# Substitutions in a minibinder against a phosphomannose isomerase cupin domain

The target is the C-terminal cupin domain of a type II phosphomannose isomerase from Aquabacterium.

Target sequence: MSPTDLPAAAHLDEAEQRPWGSFEVLAERPAIKLKRLDVQPGARLSLQRHRLRHEHWFVIDGLAEVEVDGTPCTLGPGDSINVPLGAWHRLANIGQGPLTLIEIQTGSGLREDDIERAADDYGRHLPGAAS

Starting binder sequence: MKRSKEEKKEVADLALEVIVKYFKSEDDDKIKEALGLLGTLVSIFGAKDELTREIVEDPKVKEKFGDDKLYKKYVKEFKKVLK

The two are predicted to dock like this:
Amino acid sequence: MSPTDLPAAAHLDEAEQRPWGSFEVLAERPAIKLKRLDVQPGARLSLQRHRLRHEHWFVIDGLAEVEVDGTPCTLGPGDSINVPLGAWHRLANIGQGPLTLIEIQTGSGLREDDIERAADDYGRHLPGAAS
Amino acid sequence: MKRSKEEKKEVADLALEVIVKYFKSEDDDKIKEALGLLGTLVSIFGAKDELTREIVEDPKVKEKFGDDKLYKKYVKEFKKVLK
């Protein structure tokens, strides 16, 4: 069975752009999504949480600061962290070069709109903001 | 909340599908992503598979990435899991 028979995502082979960098969905199933994130130097993602999914982050290259429920830690290449269901978390590139990591999502609902933002350098947490 | 044995198996199977595809691509960036996925499987989900070992021990992979810090870390982690 060919991997090209995966119908679930229109953007499997194309990165989606965001103000902080980009991500690409590498593969997915109804309850699992594998992503690559590329975060620009000095950029950070929104402070966010999800109701229906756990996340696991594995750093391939670069230096990350990760906050989970207010507890910061630093991750370099080969380091990882679990983001429990419902936990507030934020990923920041504190290195001088690009930050690249693998994100694994598991859970009962992996919709892109399963996100609540409390703070966002780009204003996306405000009413009426684009996601 | 802890992942079930069944969920871990599904993650491992999907990740290995991507890993095999990317190693066959011979694209350096894709192969590096595949090494990242291997590290995740070894370190977090406890996945163990003869295909994973074959990929890590492939002479072409060793020749291309043998001096890479992340590759060396993956090989060390694989030795822990396999042994």
């Amino acid at each position: 069975m060919s991997p090209t028979d995966l119908p679930a995502a229109a953007h499997l082979d194309e990165a989606e752009q965001r103000p902080w960098g980009s991500f690409e969905v590498l593969a997915e199933r109804p309850a699992i999504k594998l992503k690559r994130l590329d975060v620009q130097p000095g950029a950070r993602l929104s402070l966010q949480r999800h109701r229906l999914r756990h996340e696991h982050w594995f750093v391939i290259d670069g230096l990350a600061e990760v906050e989970v429920d207010g507890t910061p830690c630093t991750l370099g290449p080969g380091d990882s962290i679990n983001v429990p269901l419902g936990a507030w978390h934020r990923l920041a590139n504190i290195g001088q070069g690009p930050l690249t990591l693998i994100e694994i999502q598991t859970g009962s609902g992996l919709r892109e709109d399963d996100i609540e933002r409390a703070a966002d350098d780009y204003g996306r947490h405000l009413p009426g903001a684009a996601s | 909340m802890k992942r079930s044995k069944e969920e871990k198996k599904e993650v491992a199977d999907l990740a290995l599908e991507v890993i095999v595809k990317y190693f066959k691509s011979e694209d350096d960036d894709k192969i590096k992503e595949a090494l990242g996925l291997l590290g995740t499987l070894v370190s977090i989900f406890g996945a163990k598979d003869e295909l994973t070992r074959e990929i890590v021990e492939d002479p072409k992979v060793k020749e291309k990435f043998g001096d890479d810090k992340l590759y060396k870390k993956y090989v060390k982690e694989f030795k822990k899991v396999l042994k």

All structures described here, and all gains, losses and ties in binding, are computed rather than measured.

## Round 1: K30A

With K30A, binding is expected to decrease sharply relative to the starting design. Binder K30, in helix 2, has no persistent target contact, and the alanine variant cannot be placed reliably on the target. The contacts do not explain the loss, and lysine stays.

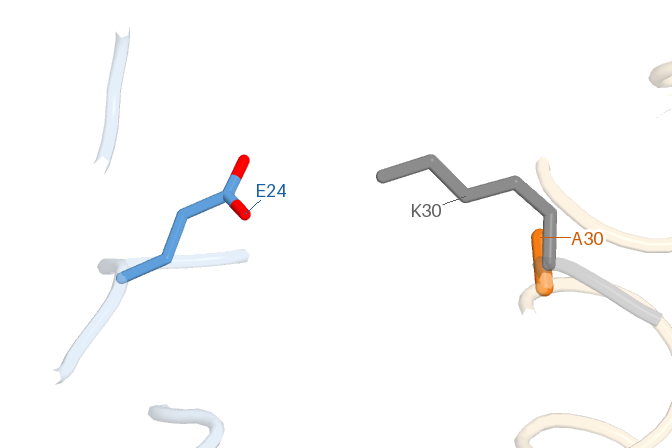
K30A near target E24, with the old side chain in gray, the new one in orange and target residues in blue. These views use one predicted model apiece and draw its polar contacts as dashes; the text follows the consensus of the predictions, so the two can differ.

## Round 2: R3K and T52L

With R3K and T52L introduced, predicted affinity holds steady. Binder R3, in the N-terminal loop, grazes target H54, E55, H56, N82, I104 and T106, while lysine grazes only H54 and T106. Position 52, in helix 3, has no lasting contact either way. Such marginal contacts apparently contribute little, and neither substitution is kept.

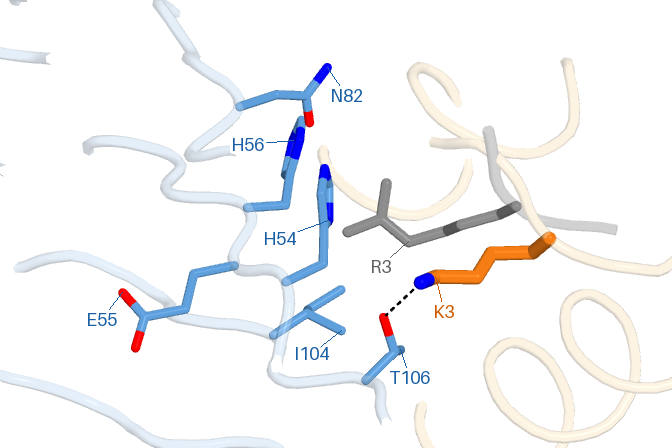
R3K beside target H54, E55, H56, N82, I104 and T106.

## Round 3: E10H and Y74W

E10H and Y74W together make the binder bind much worse in the model. Originally, E10 in helix 1 rests against target I32, and Y74 in helix 5 against target F58. The variant has no dependable binding geometry. Either new ring might fit poorly, but their effects cannot be separated, and both are dropped.

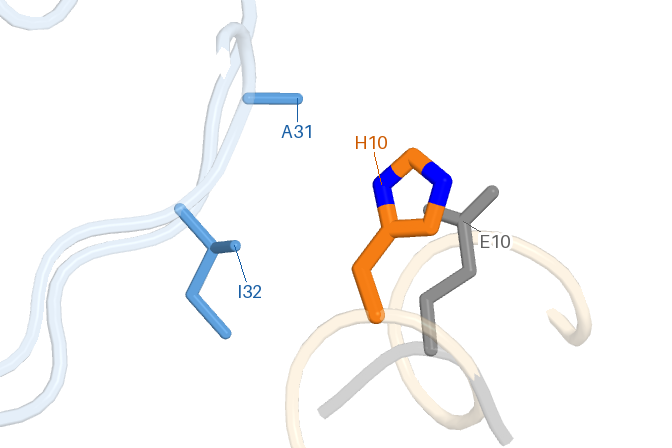
E10H beside target A31 and I32.

## Round 4: E10R

The E10R variant is predicted to bind far less tightly than the working design, which is still the starting sequence. Arginine replaces the glutamate lying against target I32, and the binder's placement again becomes uncertain. A longer, positive side chain may be unwelcome near target R29, so glutamate stays.

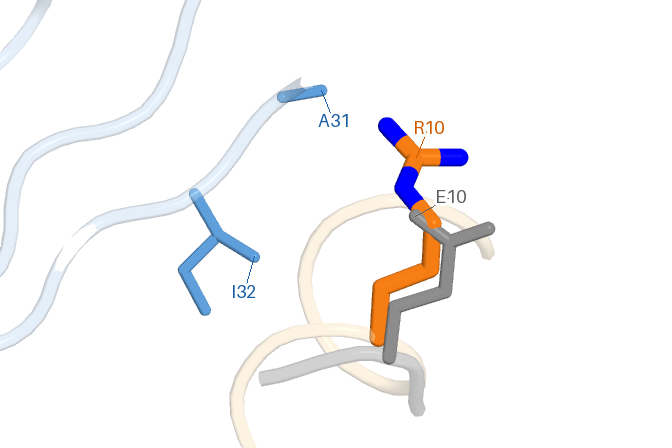
E10R beside target A31 and I32.

## Round 5: R3Y and T40A

Consider R3Y with T40A: relative to the working design, predicted affinity is greatly raised. Binder Y3 settles against target H54, replacing arginine's glancing contacts. In helix 2, T40 contacts target I104, whereas A40 contacts F58. Binder M1 also gains target N82, although V18 loses target L26 and K73 loses its hydrogen bond to the target G78 backbone.

An aromatic ring plausibly suits the histidine, and a smaller residue at 40 may let the helix sit closer, but neither effect is isolated. Both substitutions enter the working design.

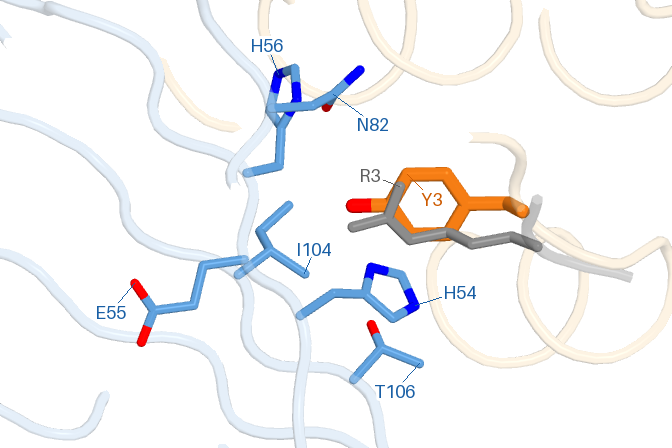
R3Y beside target H54, E55, H56, N82, I104 and T106.

## Round 6: V11D and E33A

Once V11D and E33A are made, binding is expected to decrease steeply. Binder V11, in helix 1, lies against target I32 and I104, while E33, in helix 2, forms a salt bridge with target R36. The variant yields no trustworthy complex. Burying aspartate between isoleucines is probably costly, though the truncation at 33 may contribute. Both are discarded.

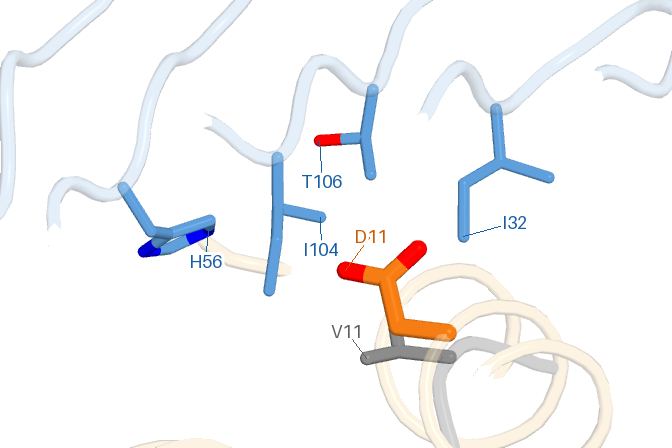
V11D among target I32, H56, I104 and T106.

## Round 7: E33L and I44M

With E33L and I44M introduced, modelled affinity rises. Leucine keeps the contact with target R36, giving up the salt bridge but also removing a negative charge near target E24. In helix 2, M44 retains isoleucine's contact with target H56 and also reaches I104. Binder K32 loses a salt bridge to target D61.

Reduced repulsion, added nonpolar contact or both could account for the gain. The pair is carried forward.

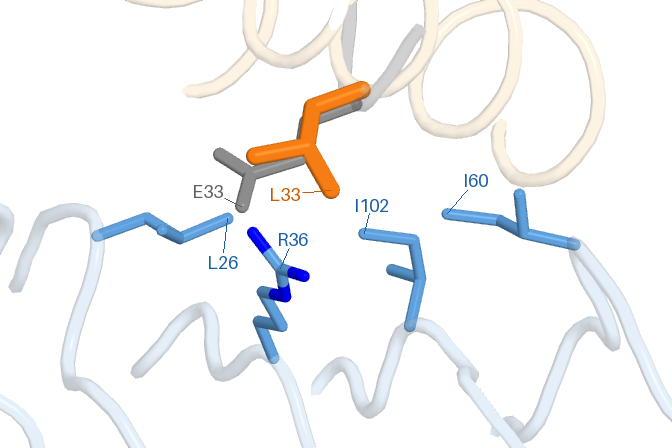
E33L beside target L26, R36, I60 and I102.

## Round 8: E17A and Y22F

E17A and Y22F, both in helix 1, leave predicted binding essentially unchanged. Alanine removes the salt bridge between binder E17 and target R29, while F22 meets target L26 just as tyrosine does. Both the bridge and the tyrosine hydroxyl appear dispensable, though the substitutions are not adopted.

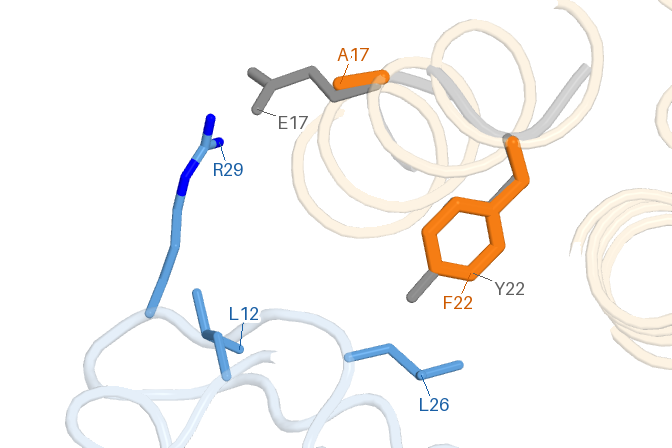
Y22F and E17A with target L12, L26 and R29.

## Round 9: S43K and K73L

The S43K and K73L variant is expected to bind about as well as the working design. In helix 2, S43 hydrogen-bonds to target H56, whereas K43 lies along target F58 and S80. In helix 5, K73 touches target G78 and forms a salt bridge with D79, whereas L73 only brushes P77. The new contacts may offset the lost ones, or none may matter much. Neither substitution is retained.

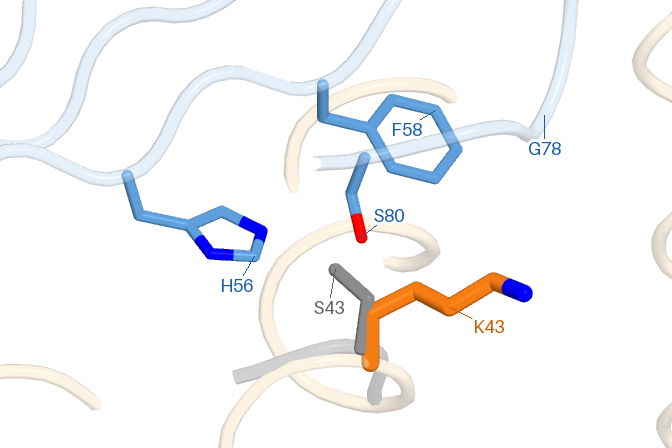
S43K with target H56, F58, G78 and S80.

## Round 10: E10G

For E10G, predicted affinity is neither raised nor lowered. Binder E10 now only skims target I32, as does glycine. Binder Y3 gains a hydrogen bond to target N82 and K69 meets target P77, while Y22 leaves target L26.

Glutamate thus seems unnecessary, suggesting that the earlier E10R loss reflects what arginine adds, although the background has since changed. The working design keeps E10.

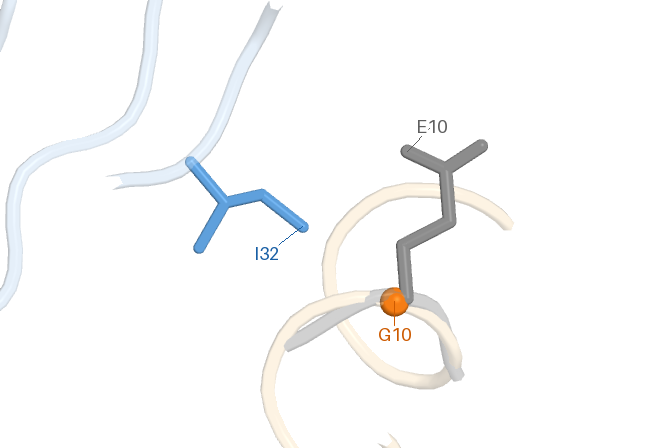
E10G beside target I32.

## Round 11: G39K

With G39K, binding is expected to increase strongly. Binder G39, in helix 2, hardly reaches target F58, whereas lysine lies against it. Binder L33 also gains target L26, while Y22, K32 and L37 lose close contact with target L26, I60 and I102, respectively.

Lysine's aliphatic stem probably covers the aromatic ring, and replacing glycine may also stabilize the helix. This substitution, made alone, joins the working design.

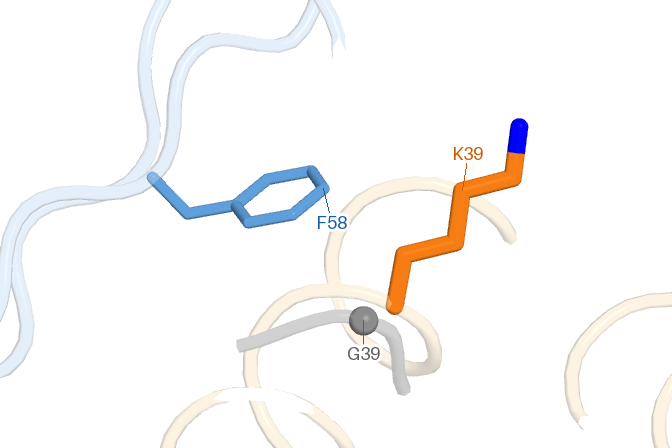
G39K beside target F58.

## Round 12: L14Y and A40F

With L14Y and A40F introduced, computed affinity falls markedly. Binder L14, in helix 1, nestles among target A27, E28, R29, I32 and L34, and tyrosine loses E28 and L34. A40 contacts target F58 and I102, whereas F40 contacts H56, F58 and I104.

Nearby, binder S43 and M44 both lose target H56, and S43 also loses F58, despite gains at binder M1 and L37. The larger rings may disrupt a close fit, though neither can be blamed alone. Both are rejected.

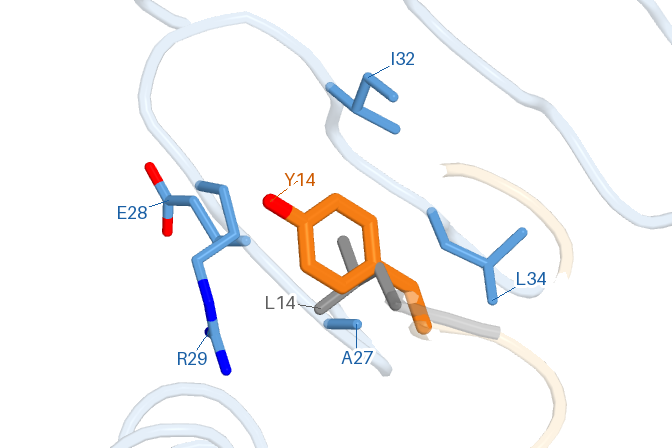
L14Y among target A27, E28, R29, I32 and L34.

## Round 13: D29N

D29N makes no appreciable difference to modelled binding. Neither aspartate nor asparagine at this helix 2 position maintains a target contact, so the charge presumably matters little. The binder keeps D29.

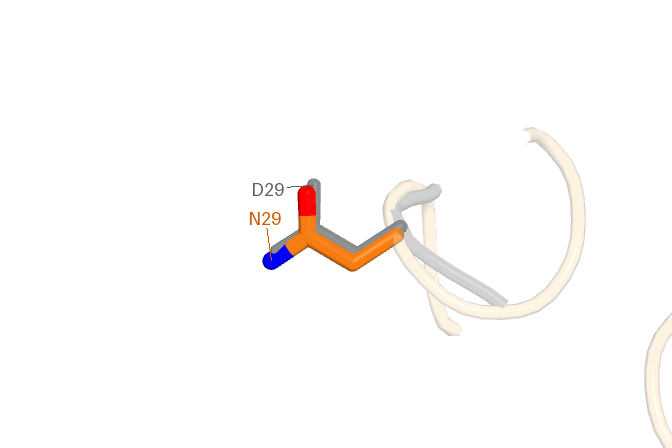
D29N, with no target residue close enough to be drawn.

## Round 14: Y3D and L37E

The Y3D and L37E variant is predicted to bind less tightly than the working design. Aspartate loses the contact of binder Y3 with target H54, and neighboring M1 loses both H54 and N82. In helix 2, L37 lightly touches target L34 and I102, whereas E37 lies against L26.

Binder E7 gains a hydrogen bond to target T106, but this apparently cannot offset a released N-terminus, a charge in nonpolar surroundings, or both. Neither substitution is kept.

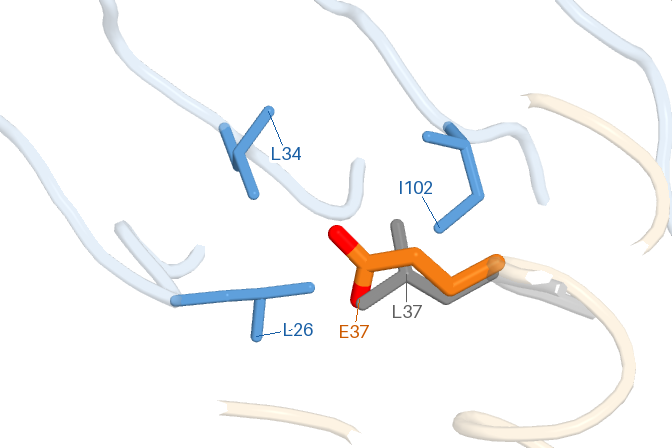
L37E near target L26, L34 and I102.

## Round 15: V11F

V11F greatly lowers predicted affinity. Valine contacts both target I32 and I104, while phenylalanine keeps only I32. Hydrophobicity alone is therefore insufficient: together with the V11D variant, this suggests a site suited to a compact, nonpolar side chain. V11 remains.

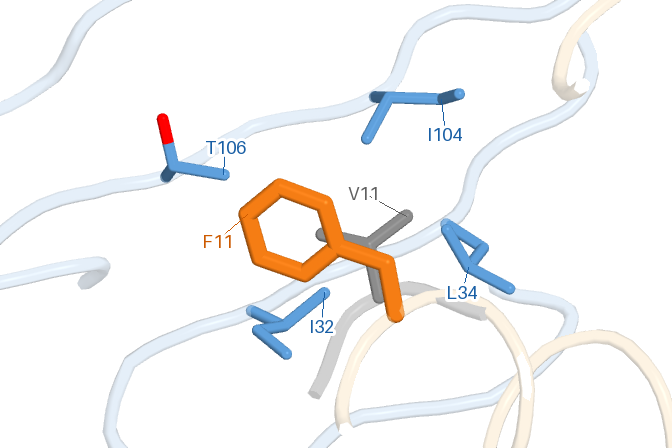
V11F among target I32, L34, I104 and T106.

## Round 16: L37E and M44N

Once L37E and M44N are combined, binding is expected to decrease substantially. Binder E37 again shifts to target L26, and N44 keeps methionine's contacts with target H56 and I104, while M1 loses target N82. Polar groups probably suit these largely nonpolar surfaces poorly even when contact persists. L37E appears in two weakened variants but never alone, so its share is uncertain. Both substitutions are set aside.

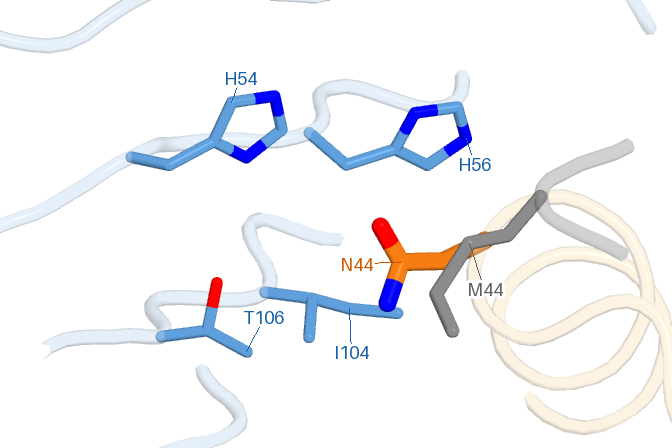
M44N beside target H54, H56, I104 and T106.

## The final design and what the target favors

The best design is the working design from round 11, carrying R3Y, E33L, G39K, T40A and I44M. It is predicted to bind far better than the start, with a confidently modelled interface.

Final binder sequence: MKYSKEEKKEVADLALEVIVKYFKSEDDDKIKLALGLLKALVSMFGAKDELTREIVEDPKVKEKFGDDKLYKKYVKEFKKVLK

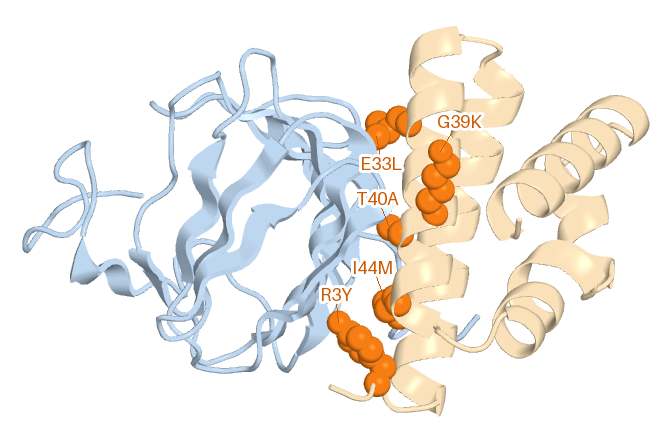
The final complex, with the target in pale blue, the binder in pale orange and side chains that differ from the start as orange spheres.

The predictions favor close, mostly nonpolar coverage of the target's strands. In binder helix 1, compact V11 fits against target I32 and I104, L14 spans A27 to R29, I32 and L34, and V18 meets L26. In helix 2, the favored arrangement has leucine at 33 against target L26 and R36, lysine at 39 over F58, a small residue at 40 against F58 and I102, and methionine at 44 against H56 and I104. An aromatic residue at binder position 3 covers target H54 alongside M1. Of the adopted substitutions, only G39K is supported in isolation.

Binder K30, which forms a salt bridge with target D13 in the final model, is worth preserving, whereas the polar contacts of binder E17, S43 and K73 appear replaceable. The predictions disfavor arginine at binder position 10 and phenylalanine at 11. On the weaker evidence of paired substitutions, they also disfavor large rings at 14 and 40, acidic residues at 3, 11 and 37, and a short polar side chain at 44.